Researcher: The target is a bacterial Sel1 repeat family protein: MKRQELPDYKEKQRILHLDRTDPAALSALGDRYLAAGRIADAVECFGRGNDADRLRAILARAEEEGDVQFFLQAVKALGREATGEEWNRLGEQALRRGRLTFARHAFEKSGNAEGLRLVHEAVRAIADGGGVS

The starting nanobody, numbered sequentially along its chain, is: QVQLQESGGGLVQAGGSLRLSCAASGNISRIIEMGWYRQAPGKERELVAGITFSGRTNYADSVKGRFTISRDNAKNTVYLQMNSLKPEDTAVYYCAVEVFVPTGGFELYEYWGQGTQVTVSS

Modelled complex:
């Protein structure tokens, strides 16, 4: 076993749920998942290992990308609800990336009326400009 | 089209203050963010401060605690309050806006002011 491979599903579940699994080992496994582009698996490792610093880094990246899925996973792993300000940041980034359904959802959660107006304007403009052919 | 009118630059002694203003007109209902950039001689243009339609602000590390960006939504005007000015703050300051443009799809455009000189003497 000289070359390190990522654990399969069963082995991952065993590692995550063993009482004696060292939090540092969970963080190291999470880093390996991040390097492989497996963000959801990394979040599970960091959540079980209580690695709040890495979870906050994933959260910040998800906000920047407007990625509601990873945002919600990271917040859940941190054991808290998203703040209105976090929903506004997510909504603003989602709007910038043209993810209008995500942006609407985020601004509904934050109660941002101006954000909802901008989403409605974008939806209307696309319908008006893109409808023919 | 968004037109930008900047004002408030000038010469000030170190430790002094200036307040920059930028009024936006035209198709302003689609502005996502307004902000200030600066460019010193021989340097790249850098973000100084920005404020989104939600009121969220961001600042360059070099100006945090000294500069404050604010927005008057009724006038579509953004302000930059610059306190505790240093000679290193000497630059041309540009107002910029990021706008959603709906033609042919969803696109973002930037419009820029002409710039206003801020000079901080020792």
């Amino acid at each position: 076993m000289k070359r390190q491979e990522l654990p399969d599903y069963k082995e991952k579940q065993r590692i995550l749920h063993l009482d004696r699994t060292d939090p540092a080992a969970l963080s190291a496994l999470g880093d390996r998942y991040l390097a492989a582009g497996r963000i959801a698996d990394a979040v599970e490792c960091f959540g079980r290992g209580n690695d709040a610093d890495r979870l906050r880094a994933i959260l910040a990246r998800a906000e920047e990308e407007g990625d509601v899925q990873f945002f919600l996973q990271a917040v859940k792993a941190l054991g808290r609800e998203a703040t209105g300000e976090e929903w506004n940041r997510l909504g603003e980034q989602a709007l910038r990336r043209g993810r209008l359904t995500f942006a609407r959802h985020a601004f509904e959660k934050s109660g941002n009326a101006e954000g909802l107006r901008l989403v409605h304007e974008a939806v209307r403009a696309i319908a008006d400009g893109g409808g023919v052919s | 089209q968004v037109q930008l009118q900047e004002s408030g630059g000038g010469l000030v002694q170190a430790g002094g203050s200036l307040r920059l203003s930028c009024a936006a007109s035209g198709n302003i209902s689609r502005i996502i963010e307004m902000g200030w950039y600066r460019q010193a001689p021989g340097k790249e243009r850098e973000l100084v401060a920005g404020i989104t339609f939600s009121g969220r602000t961001n600042y360059a590390d070099s100006v945090k605690g000294r500069f404050t960006i604010s927005r008057d939504n009724a006038k579509n005007t953004v302000y930059l309050q610059m306190n505790s000015l240093k000679p290193e703050d000497t630059a041309v300051y540009y107002c910029a806006v990021e706008v959603f443009v709906p033609t042919g799809g969803f696109e973002l455009y930037e419009y820029w002011g002409q710039g206003t000189q801020v000079t901080v003497s020792s």

Where is the site?

Modeller: It is mostly helical, spanning target E85 to G130, and mixes charged side chains with nonpolar ones. The starting nanobody has no reliable placement there. All structures and effects described here are a model's predictions, plausible but unmeasured.

Researcher: Could I32->L in CDR1 give the binder a tighter hold?

Modeller: No, a looser hold is predicted, so the start remains the running best. Neither version docks convincingly, leaving no contacts to explain why.

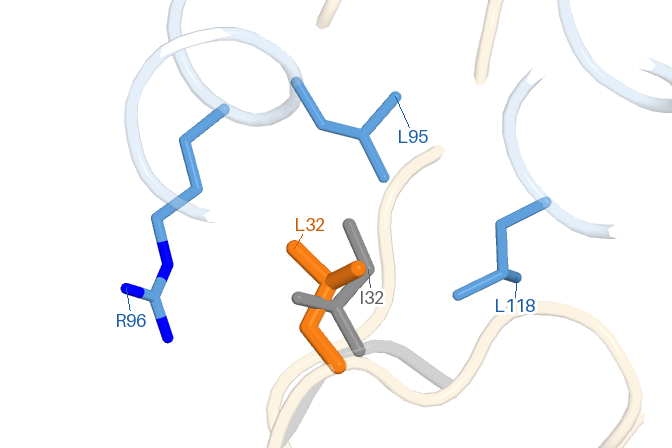
I32->L near target L95, R96 and L118, with the old side chain gray, the new orange and the target blue. The close-ups each come from a single predicted structure, whose polar contacts are dashed; some don't hold up in repeat predictions, and the text doesn't count them.

Researcher: True or false: P102->V in CDR3 strengthens binding.

Modeller: True, predicted binding improves greatly, making this the running best. A defined pose appears, with binder V102 against target A125 and I126. Valine probably suits this nonpolar patch, and removing proline may also free the loop's backbone.

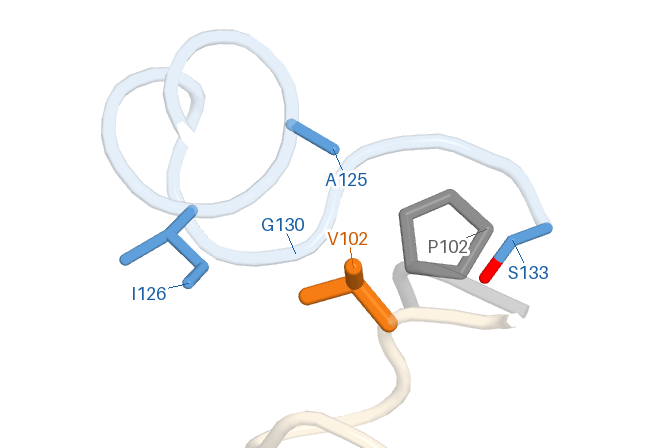
P102->V beside target A125, I126 and G130.

Researcher: Would Y109->V in CDR3 make a stronger or weaker candidate?

Modeller: Weaker, by prediction, so it is dropped. Neither residue steadily touches the target, but binder I32 loses its contact with target L95, suggesting an indirect effect on loop shape.

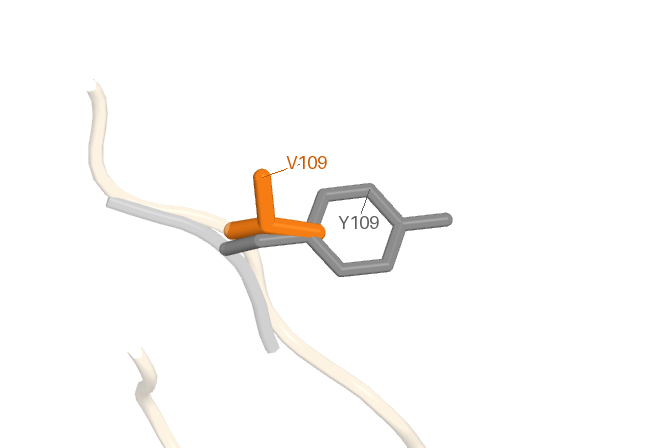
Y109->V, with no target residue close enough to draw.

Researcher: Could I32->L + F106->Y + L108->T tighten the hold?

Modeller: Yes, the modelled hold is tighter, and all three carry forward. In CDR3, Y106 keeps the ring's contacts with target L95, G98 and A122, adds R97, and hydrogen-bonds to the L95 backbone, presumably through its new hydroxyl. Binder L32 still meets target L95, and binder T108 target R96. The added bond may explain the gain, but this step isolates no edit.

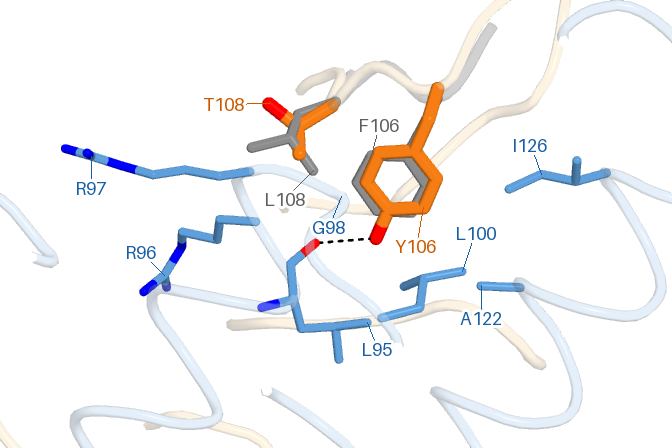
F106->Y + L108->T among target L95, R96, R97 and A122.

Researcher: True or false: S54->V + F100->Y + G104->R strengthens binding.

Modeller: False; predicted binding gets much weaker, and the pose changes. In CDR2, S54 hydrogen-bonds to target E92 and N112, which valine's side chain cannot do; V54 instead lies against target E44, G47 and A77. Binder residue 100 leaves target E121 and A122 for Q69, L72 and Q73. The new binder R104 sits near the target's own R104, where repulsion is likely.

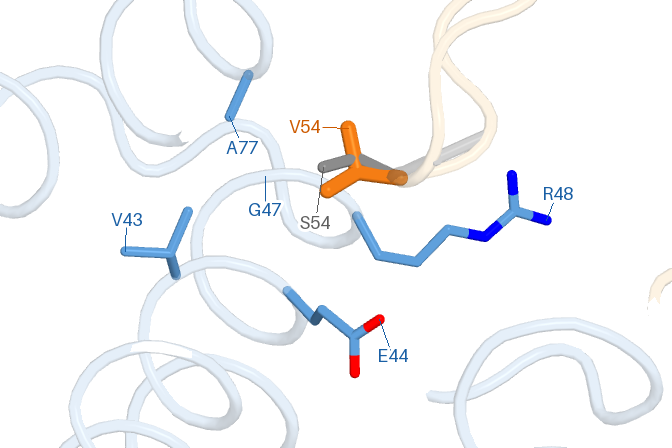
S54->V near target E44, G47 and A77, with the old binder laid onto the new pose.

Researcher: Would N58->K + V99->T + E110->M be a stronger or weaker candidate?

Modeller: Stronger, the model predicts, and it becomes the running best. These positions, one in CDR2 and two in CDR3, make no lasting target contact before or after, so contacts leave the gain unexplained.

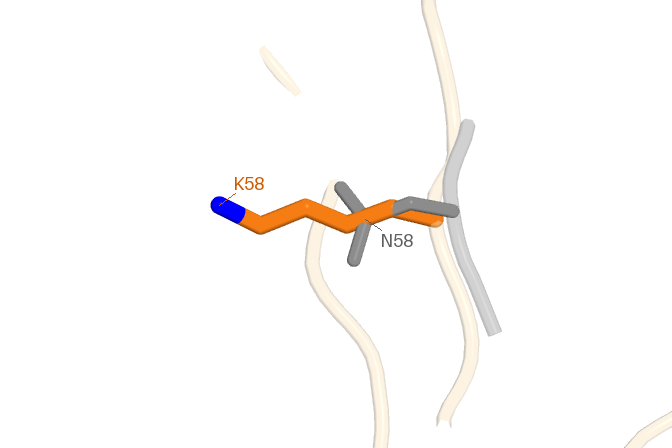
N58->K, with no target residue within drawing range.

Researcher: Could I31->L + S54->Q + E98->D give a tighter hold?

Modeller: No, a far looser one is predicted, with no dependable pose. In the running best, I31 only grazes target L118, while binder E98 forms a salt bridge with target R96. Aspartate may be too short for that bridge, and glutamine too long to replace serine beside target E92 and N112.

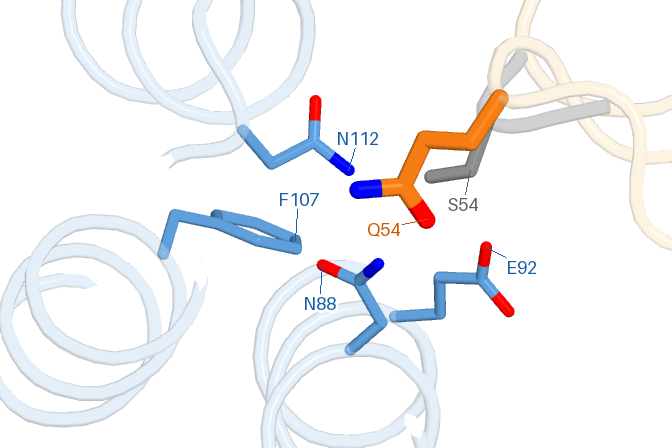
S54->Q laid onto the earlier pose, near target N88, E92 and N112.

Researcher: True or false: T103->P + E107->R + Y109->V strengthens binding.

Modeller: False; predicted binding is essentially unchanged, and the running best stays. These CDR3 positions have no steady target partner in either version, which may explain the tolerance, although binder Y106 loses contact with target A122.

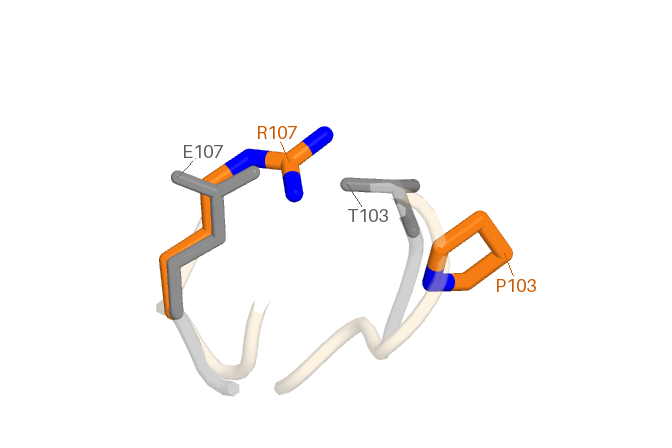
T103->P + E107->R, with no target residue near enough to show.

Researcher: Would R56->D in CDR2 be stronger or weaker?

Modeller: Much weaker in the prediction, with no settled pose. Binder R56 rests against target R89 and forms a salt bridge with target E92. Aspartate shortens the side chain and reverses its charge, probably turning attraction to E92 into repulsion.

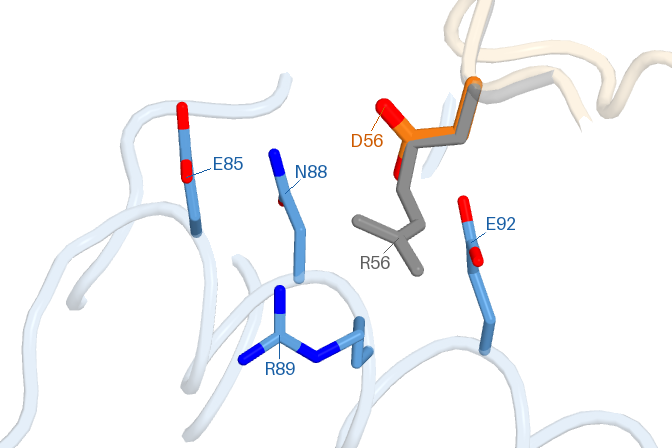
R56->D laid onto the earlier pose, near target E85, R89 and E92.

Researcher: Could L32->A + T52->Y + F100->A tighten the hold?

Modeller: No, the expected hold is far looser and the placement uncertain. The alanines likely give up the packing of binder L32 on target L95 and binder F100 on target E121 and A122. In CDR2, bulky tyrosine may not fit where T52 hydrogen-bonds to target E92.

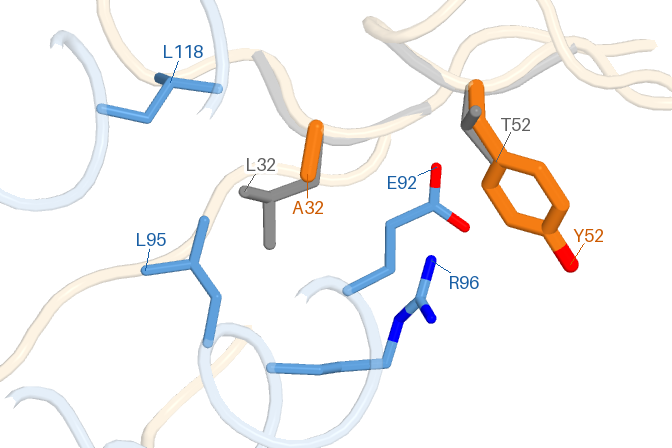
T52->Y + L32->A laid onto the earlier pose, near target E92, L95 and R96.

Researcher: True or false: Y106->H strengthens binding.

Modeller: False; computed binding gets much weaker. Tyrosine hydrogen-bonds to the target L95 backbone and touches L95, R97, G98, A122 and I126, whereas histidine keeps only G98. Binder F53 also loses target L95, though binder F100 gains target L118. The smaller, more polar ring seems unable to span this patch.

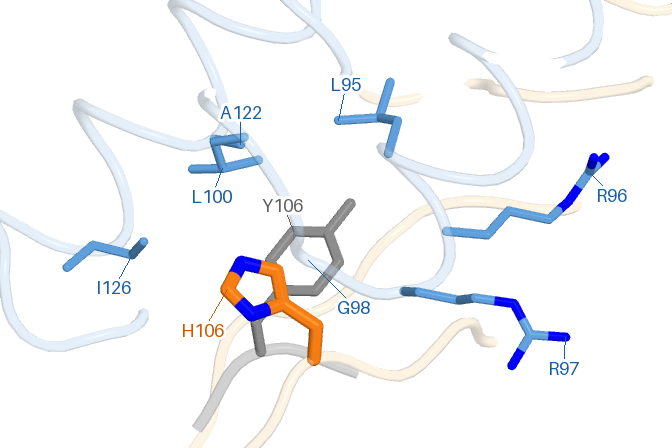
Y106->H among target L95, R97, G98, A122 and I126.

Researcher: Would F53->R + V102->I + Y106->S make a stronger or weaker candidate?

Modeller: Far weaker, by prediction, and no clear pose remains. In CDR2, F53 nestles among target E92, L95, F107, E114, G115 and L118, a partly nonpolar pocket that probably suits arginine poorly. Serine removes the binder's Y106 ring. Whether isoleucine could replace valine against target A125, I126 and G130 cannot be separated out.

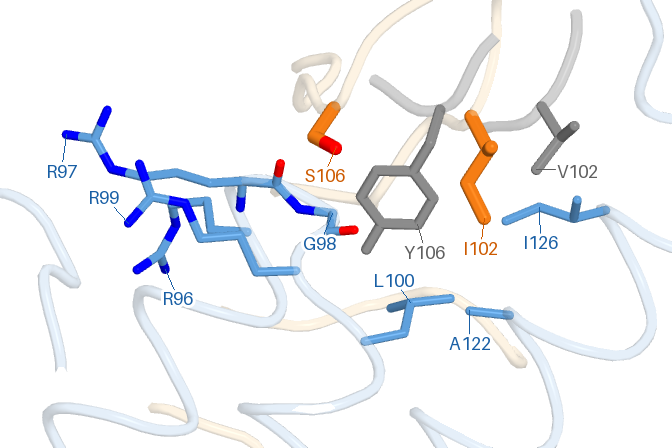
Y106->S + V102->I laid onto the earlier pose, near target R97, G98, A122 and I126.

Researcher: Could R30->V + F53->H + Y106->S give a tighter hold?

Modeller: No, the modelled hold is much looser, without a trustworthy pose. In CDR1, valine cannot reproduce the salt bridge from R30 to target E121. Both broadly contacting aromatics also become smaller and more polar, so any of these edits could contribute.

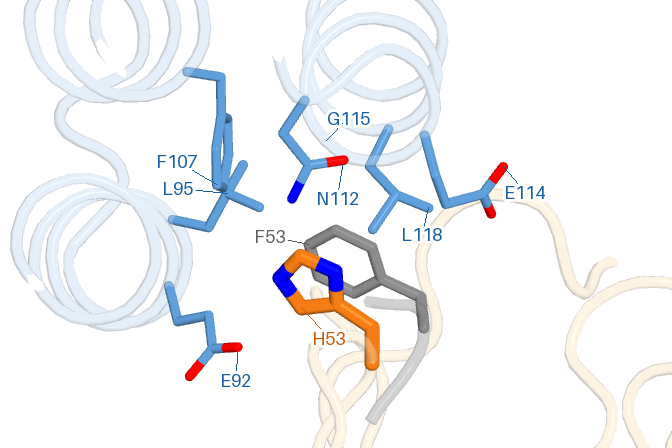
F53->H among target E92, L95, F107 and L118.

Researcher: True or false: S29->T + T52->S + Y106->S strengthens binding.

Modeller: False; predicted binding weakens sharply. In CDR1, T29 keeps the backbone hydrogen bond to target R117 and adds a bond to E121. Binder S52 still bonds to target E92 but loses its packing, and binder S106 touches only target R97. Binder F53 and S54 lose target L95 and N112, respectively. The new bond apparently cannot offset these losses.

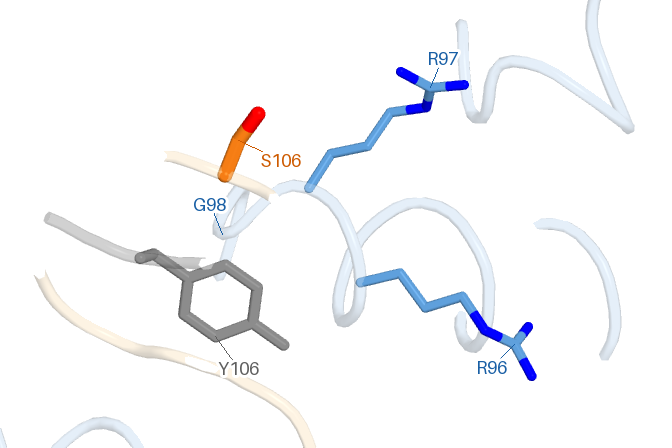
Y106->S near target R96, R97 and G98, with the old binder laid onto the new pose.

Researcher: Would S29->H + R30->Y + F100->W be stronger or weaker?

Modeller: Much weaker, the model suggests. Binder H29 only brushes the target, losing the bond to target R117. Binder Y30 touches target E121 and V132 but forms no salt bridge. Binder W100 adds target A125, while binder Y106 loses target A122. Extra aromatic bulk seems a poor trade for those polar links.

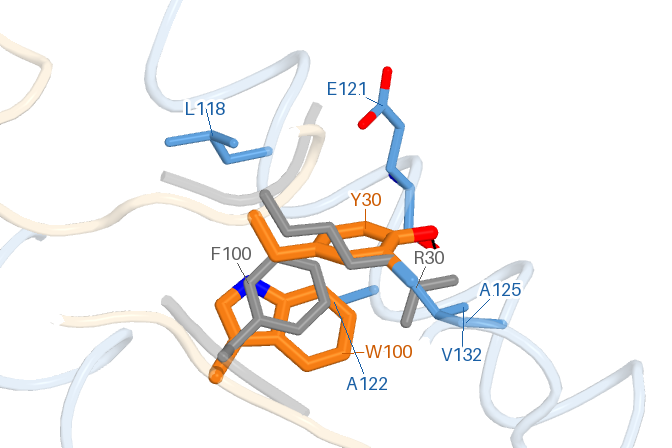
F100->W + R30->Y beside target E121, A122, A125 and V132.

Researcher: Could R30->L + S54->A + F100->G tighten the hold?

Modeller: No, a far looser hold is expected. Leucine meets target E121 and A122 without the salt bridge, alanine skims target E92 and N112 without serine's hydrogen bonds, and glycine loses the ring's packing. Binder L32 gains target R96, but binder Y106 loses target R97.

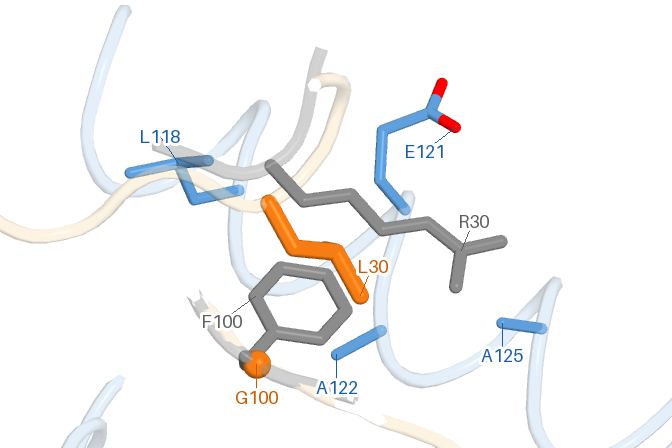
R30->L + F100->G near target L118, E121 and A122.

Researcher: True or false: L32->A + R56->I + T108->F strengthens binding.

Modeller: False; predicted binding is much weaker, and the pose becomes unreliable. Isoleucine cannot pair with target E92 as arginine does, alanine offers less surface to target L95, and phenylalanine may crowd target R96 where threonine fits.

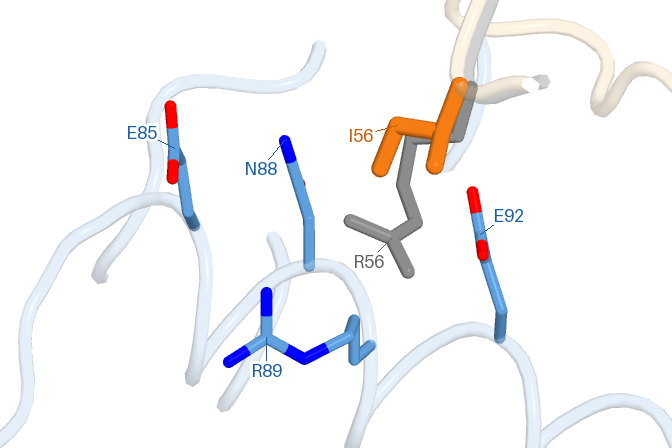
R56->I laid onto the earlier pose, near target E85, R89 and E92.

Researcher: Which design is best overall?

Modeller: The one carrying I32->L + N58->K + V99->T + P102->V + F106->Y + L108->T + E110->M: QVQLQESGGGLVQAGGSLRLSCAASGNISRILEMGWYRQAPGKERELVAGITFSGRTKYADSVKGRFTISRDNAKNTVYLQMNSLKPEDTAVYYCAVETFVVTGGYETYMYWGQGTQVTVSS

It is predicted to bind far better than the start, with moderate confidence in its interface.

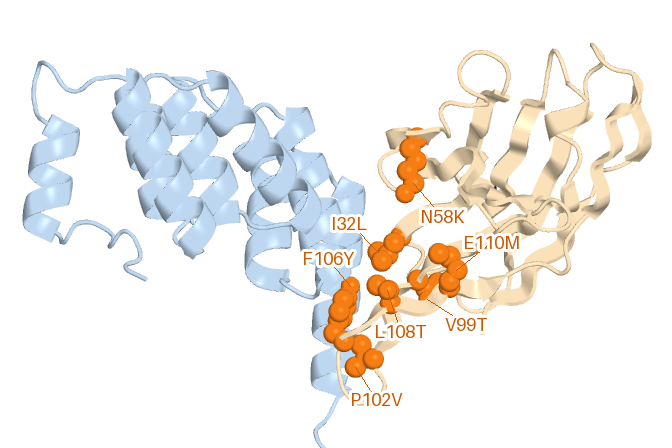
The final complex, target pale blue and binder pale orange, with side chains changed from the start as orange spheres.

Researcher: What does this target want from a binder?

Modeller: The predictions favor nonpolar packing bordered by matched charges and hydrogen bonds. Single edits give the clearest support to binder V102 against target A125 and I126, binder Y106 reaching the target L95 backbone, and a positive binder R56 beside target E92.

Combined edits suggest, less directly, keeping the binder's aromatic F53 and F100, an aliphatic residue at 32, and small hydroxyl side chains at 52 and 54 facing target E92. The modelled interface also pairs binder R30 with target E121, binder E33 and E98 with target R96, and binder S29 with target R117.

The predictions argue against a negative charge at binder 56, proline at 102, a smaller residue at 106, and trading salt bridges for bulk.